Mutations in a nanobody designed against a Triticum urartu FAR1 domain-containing protein

Target sequence, possibly a single domain of the protein: MFKPYVGMKFGSLAEAYDFYNTYSWVLGFSIRNGDNFVNVKDIQTMQEYKCQCSGINKNAIRSTTRCGCKAELRVHLNDCGEWYVKSFKEEHN

Starting nanobody (VHH) sequence: QVKLQESGGGLVQPGESLTLSCAVSVRITSRYSLGWYRQAPGKQREMVASIIEDDQGDYLDSVKGRFTVSRDNTKNTVKLQMNSLKPEDTAIYYCNARRNTYGGREDYWGQGTQVTVSS

Backbone model:
């Protein structure tokens, strides 16, 4: 099982998602879409995936999909049309 | 609150260069893209350059090769180097910070700086 590393490449955004989703399953968390970016030519060039539990609701004690998990993956599109891992955050616990 | 302040505009002759600078009043994280838009009289505002993190900038085709966008996160600034200026580049130039979230878009704009290239 490969973990994400900076510079790891994918042929499409769908492949990046499938890889990270599989990784998250093995480690016991689910992912959701985070931020994205679309450039001047209306081409998406960044996507972030986050742990489903990320982001703590201060007023929620439990029974929420947000539990403070900080895992995230950011992928960027390069000039060659390849998606690559720009950065990732491993779960701290 | 995010606030943006442009500087560096002015009147120049065709072929000359200008550097626009944009100061951001709060620390900008890697989660925001930074960019430059322009609006000529009677036209809609158009994005001319944008940059996310430390990637290469992206450019409107008519300015590609002449304009260069850069960011300095330690100084909370973004710059637009404009070379080989043409009368068609005359516009008010706006700095923008943008974050697209799953549930929406955050946009922050400066007040603009005038660039005039004499014809």
């Amino acid at each position: 099982m490969f973990k994400p590393y900076v510079g790891m490449k994918f042929g499409s955004l769908a492949e990046a998602y499938d890889f990270y989703n599989t990784y998250s399953w093995v480690l016991g968390f689910s992912i959701r879409n985070g931020d994205n970016f679309v450039n001047v030519k209306d081409i998406q060039t960044m996507q972030e995936y986050k742990c489903q539990c990320s982001g703590i609701n201060k007023n929620a004690i439990r029974s929420t999909t947000r539990c403070g998990c900080k895992a995230e993956l950011r992928v960027h599109l390069n000039d060659c049309g390849e998606w690559y891992v720009k950065s990732f955050k491993e779960e701290h616990n | 609150q995010v606030k943006l302040q442009e500087s560096g505009g002015g009147l120049v002759q065709p072929g000359e260069s200008l550097t626009l600078s944009c100061a951001v009043s709060v620390r900008i994280t890697s989660r925001y893209s930074l960019g430059w838009y322009r609006q000529a009289p009677g036209k809609q505002r158009e994005m001319v350059a944008s940059i996310i993190e430390d990637d290469q900038g992206d450019y409107l085709d008519s300015v590609k090769g002449r304009f260069t966008v850069s960011r300095d996160n330690t100084k909370n600034t973004v710059k637009l180097q404009m070379n080989s200026l043409k009368p068609e580049d005359t516009a008010i130039y706006y700095c923008n910070a943008r974050r697209n979230t799953y549930g929406g878009r955050e946009d922050y704009w400066g007040q603009g700086t005038q660039v005039t290239v004499s014809s």

The site consists mostly of strands, including target residues 33–38, M46, E48, R74, H76 and K86, together with the target loop N39–K41. Numbering is sequential along each chain rather than by an antibody scheme, and residues belong to the nanobody unless assigned to the target. All structures and changes in binding described here are computed; none is measured.

Trial 1. R31Y and S33R in CDR1, with I52P in CDR2, make the modelled interaction far weaker than in the starting design. Originally, R31 forms salt bridges with target D35, E48 and E72, S33 rests on target F37, and I52 on target F37 and H76. The variant cannot be placed reliably, so crowding of target F37 by arginine is only one possible cause. The starting sequence remains the working design.

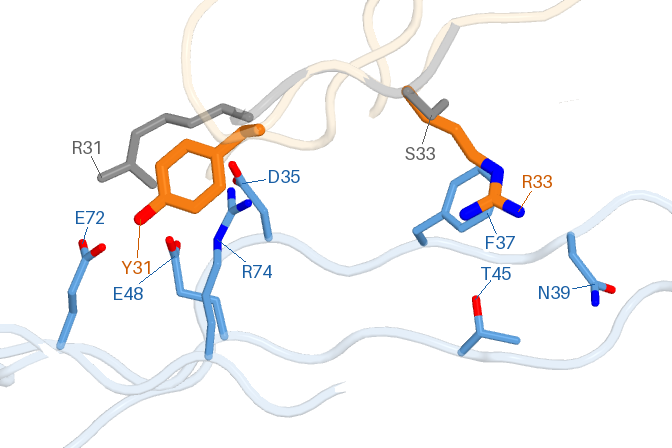
R31Y and S33R overlaid on the earlier pose near target D35, F37 and E48, with old side chains gray, new ones orange and target residues blue. Throughout, dashed lines are the polar contacts of just the one model drawn; the text counts only contacts that most of the models share.

Trial 2. The combination R31L, S50G and E53W is strongly disfavored by the calculation and is dropped. In the working design, E53 of CDR2 pairs with target R74 and hydrogen-bonds to target H76, while S50 only grazes the site. No dependable complex emerges. Tryptophan cannot replace the salt bridge, though its effect is not separable from the other mutations.

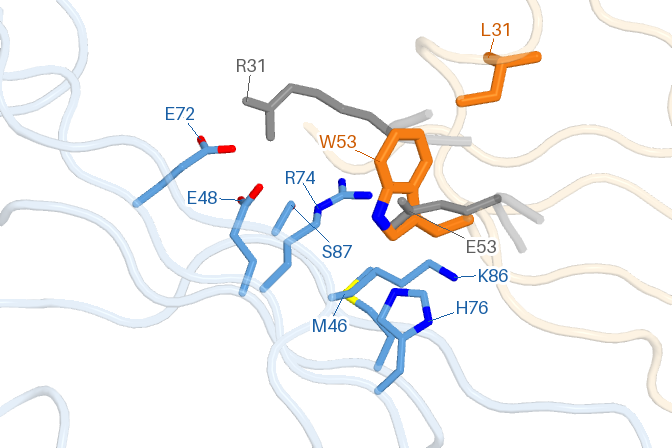
E53W and R31L superposed on the earlier pose, with target E48, R74 and H76.

Trial 3. With E53N and the CDR3 mutations N100Y and Y102F, the nanobody is predicted to bind much worse. Beforehand, N100 hydrogen-bonds to target N36, including backbone to backbone, and Y102 lies against target N33. The new contacts are uncertain, but losing the charge at 53 or straining the backbone pairing could each contribute. The working design stands.

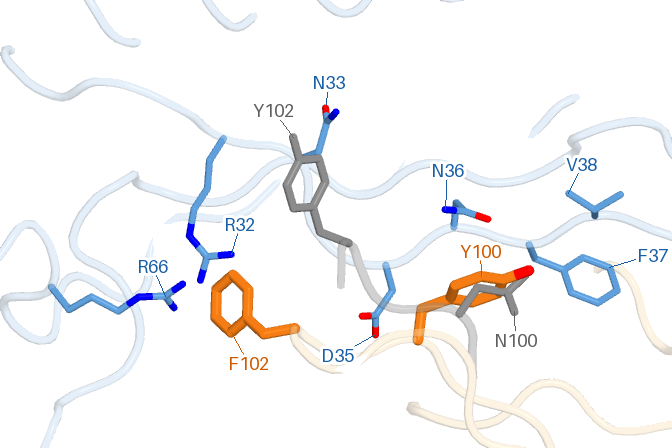
N100Y and Y102F laid onto the earlier pose beside target N33 and N36.

Trial 4. With R31N, S33G and the CDR2 mutation Q56P, the nanobody is predicted to bind better. Despite its salt bridges, R31 sits near the positive target residues K50, R74 and K89. N31 instead packs and hydrogen-bonds with target D35, and a neutral amide may suit this mixed-charge patch. G33 only brushes target F37, while position 56 stays marginal to target D79. Elsewhere, S50 gains a hydrogen bond to the backbone of target V40 and I52 reaches target M46, perhaps because glycine lets the surfaces settle together. All three mutations enter the working design, with the credit undivided.

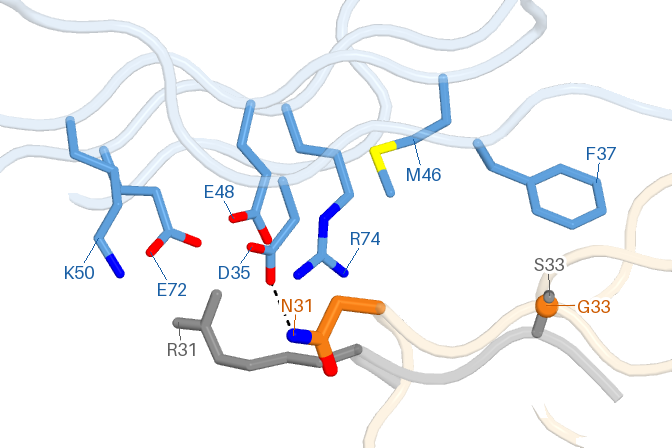
R31N and S33G with target D35, F37, K50 and R74.

Trial 5. G33I together with D55S in CDR2 underperforms by a wide margin in silico, and neither is kept. D55 had hydrogen-bonded to target H76 and Y84 and formed a salt bridge with target K86. The variant has no well-defined placement; plausibly, serine forfeits the charge pairing while isoleucine finds little room beside target F37.

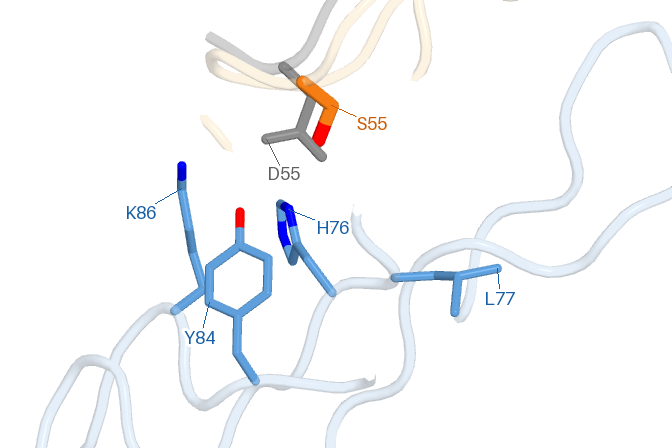
D55S overlaid on the earlier pose, with target H76, Y84 and K86.

Trial 6. S50N together with Y102L outperforms the working design in silico. N50 retains serine's contact with target F37 and its bond to the target V40 backbone, adds a bond to the target V38 backbone, and lies against target N39 and V40. The longer amide, both donor and acceptor, seems well matched to this exposed main chain. L102 merely skims target N33 and G34, E53 stops packing against target K86, and D55 loses its bond to target Y84. The contacts thus point to N50, without isolating it. Both mutations are carried forward.

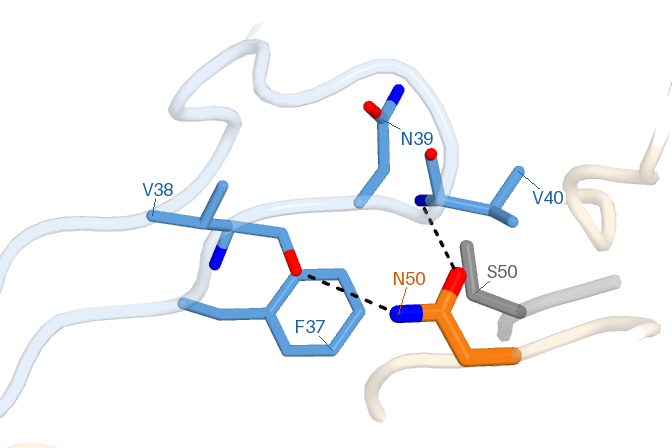
S50N beside target F37, V38, N39 and V40.

Trial 7. The reversions N31R, G33S and N50S weaken the modelled interaction greatly and are not adopted. R31 recovers its salt bridges but again approaches target K50 and R74, and S33 rests on target F37 once more. Position 50 loses its bonds to the target backbone, S30 its bond to target R74, and I52 its contact with target H76. The restored salt bridges apparently do not compensate.

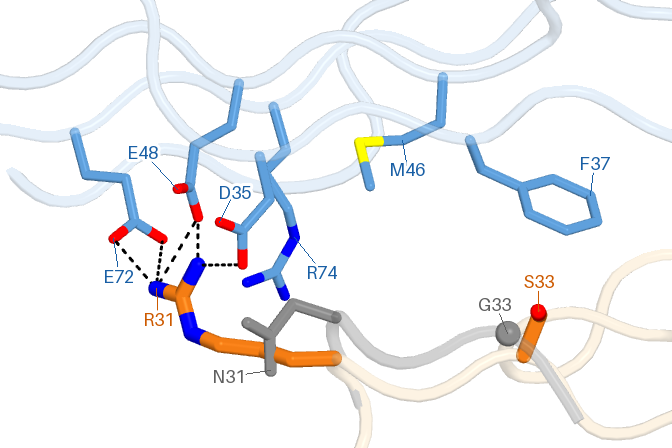
N31R and G33S with target D35, F37, E48 and R74.

Trial 8. The calculation heavily disfavors N31K with G33Y. These replace the amide bonded to target D35 and the glycine next to target F37, and no reliable arrangement results. Lysine may meet repulsion from nearby basic residues, and tyrosine may be too large. The working design is unchanged.

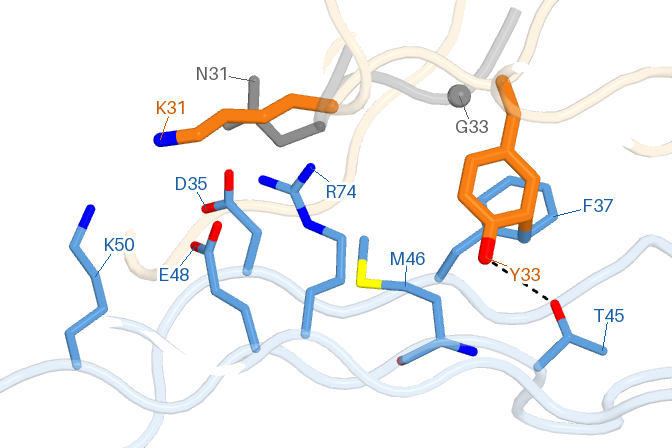
N31K and G33Y near target D35, F37 and K50.

Trial 9. A variant carrying D55S and N100I is predicted to bind far worse and is set aside. Its geometry is unresolved, but serine cannot form the salt bridge of D55 with target K86, and the isoleucine side chain offers target N36 no hydrogen bond. Either change could be responsible.

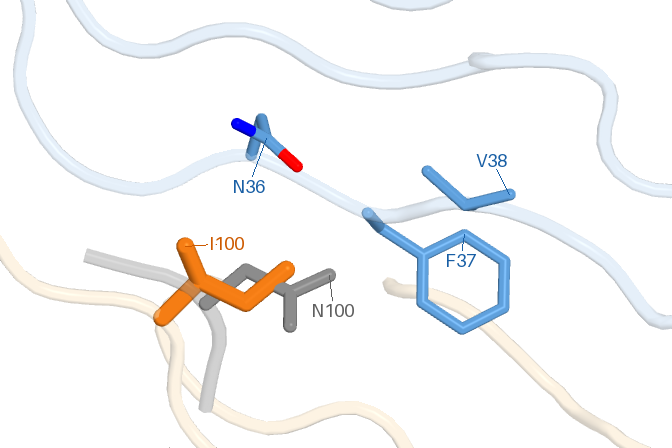
N100I superposed on the earlier pose, with target N36, F37 and V38.

Trial 10. After T29S in CDR1 and N50S, the modelled interaction gets weaker. Position 29 makes no stable target contact in either form. S50 keeps the bond to the target V40 backbone but not that to target V38, and I52 leaves target M46, although contacts with target K86 and Y84 return. Position 50 is therefore the likelier cause, and the working design retains T29 and N50.

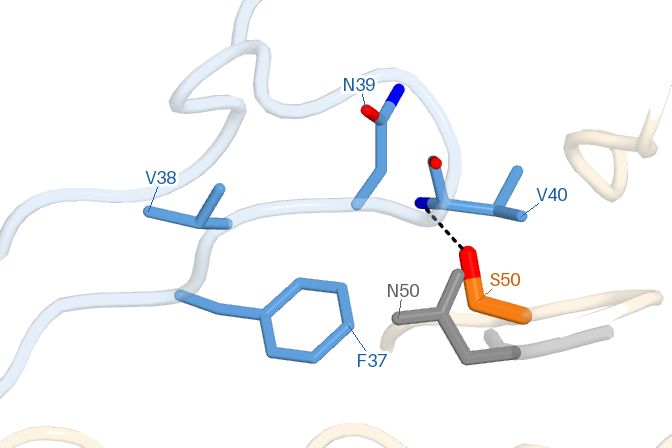
N50S alongside target residues F37 through V40.

Trial 11. S30P, N50D and D54Y together underperform severely in silico and are discarded. Previously, S30 hydrogen-bonds to target R74 and D54 pairs with target K86. Without a trustworthy complex, only chemistry offers reasons: proline lacks the hydroxyl, tyrosine lacks the charge, and aspartate, though shaped like asparagine, cannot donate a side-chain hydrogen bond to a backbone carbonyl.

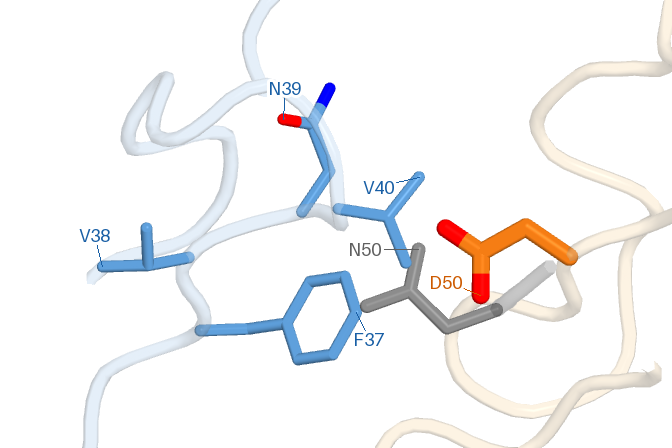
N50D with target F37, V38, N39 and V40.

Trial 12. Predicted binding is much worse with I52R, D55G and the CDR3 mutation T101Y. In the working design, which is retained, I52 nestles among target F37, M46 and H76, and T101 hardly reaches target D35. The variant's placement is uncertain. Arginine would bring charge onto a largely nonpolar patch, while glycine removes an acidic partner of target K86.

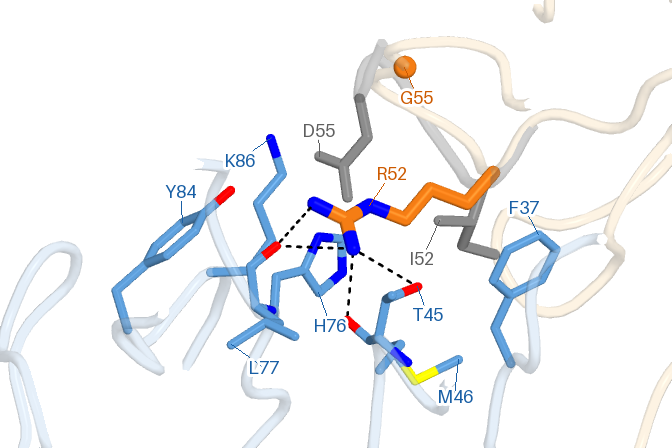
I52R and D55G among target F37, M46, H76 and K86.

Trial 13. The set N31L, I52L and D54Y is sharply disfavored by the calculation and goes no further. It removes the polar groups that meet target D35 and K86, and yields no convincing complex. Whether the conservative leucine at 52 would be tolerated alone remains unknown.

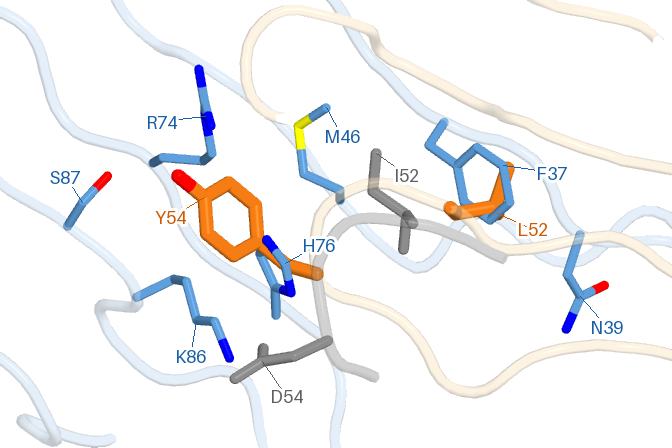
I52L and D54Y laid onto the earlier pose near target F37, M46 and K86.

Trial 14. Introducing N50Y, E53Q and D55Y leaves the modelled interaction far weaker. No new contacts can be assigned with confidence. The loss of the acids facing target R74 and K86 is a plausible cause, as is a bulky ring where N50 meets the target backbone. None is kept.

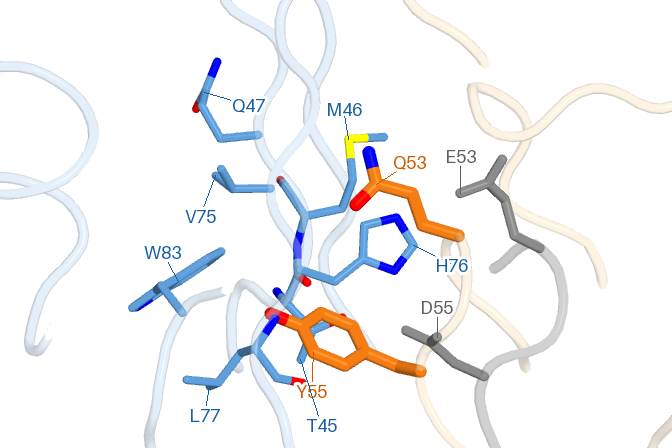
D55Y and E53Q overlaid on the earlier pose, with target M46, H76 and W83.

Trial 15. The N31W, I52L and E53L variant is predicted to bind much worse and is rejected. Hydrophobic side chains replace those bonded to target D35, R74 and H76, probably leaving these polar groups without partners, although the variant adopts no clear binding mode to confirm this.

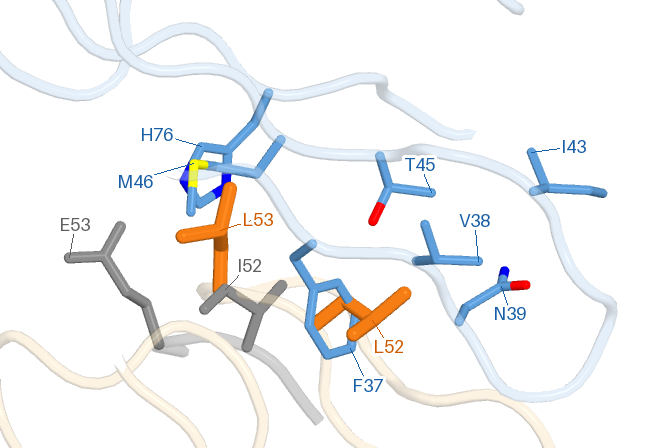
I52L and E53L superposed on the earlier pose beside target F37, M46 and H76.

Trial 16. The reversions N31R, N50S and L102Y underperform in silico and are not retained. R31 pairs with target E48 but lies near target R74 and K89, and Y102 returns to target N33. The bonds to target V38 from position 50 and to target R74 from S30 disappear, as does the contact of I52 with target M46. The setback is smaller than in trial 7, suggesting that keeping G33 helps, although the two variants also differ at 102.

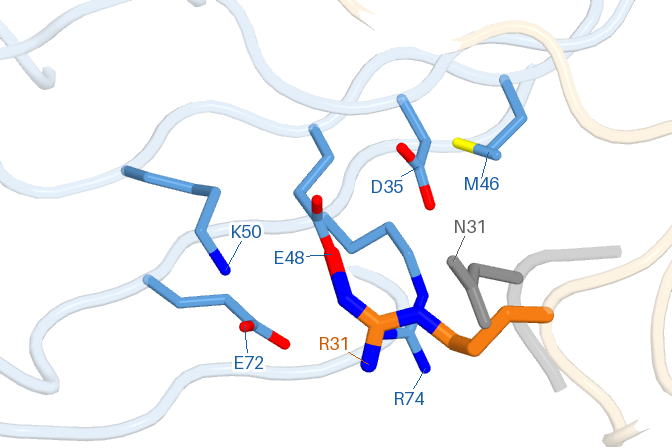
N31R with target D35, E48, K50 and R74.

The best design overall is that of trial 6, carrying R31N, S33G, S50N, Q56P and Y102L. It is predicted to bind far better than the start, with moderate confidence in the modelled interface.

Final nanobody sequence: QVKLQESGGGLVQPGESLTLSCAVSVRITSNYGLGWYRQAPGKQREMVANIIEDDPGDYLDSVKGRFTVSRDNTKNTVKLQMNSLKPEDTAIYYCNARRNTLGGREDYWGQGTQVTVSS

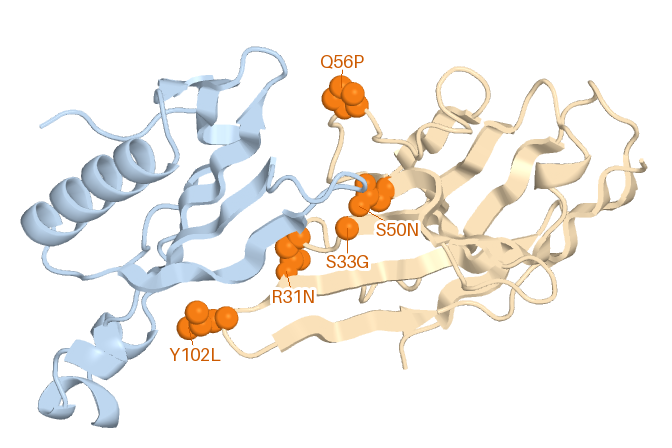
The final complex, with the target pale blue, the nanobody pale orange and side chains that differ from the start as orange spheres.

The predictions favor an interface centered on CDR2: an amide at 50 for the backbone of target V38 and V40, isoleucine at 52 against target F37, M46 and H76, and acids at 53–55 facing target R74, H76 and K86. In CDR1 they favor serine at 30 for target R74, a small neutral polar residue at 31 for target D35, and glycine at 33. CDR3 contributes R99, paired with target D35, and N100, hydrogen-bonded to target N36. Because every trial combines mutations, these individual preferences are inferences. The calculations argue against bulk at 33, positive charge at 31 even when it makes salt bridges, removal of the CDR2 acids, and hydrophobic replacements for the amides at 31, 50 and 100.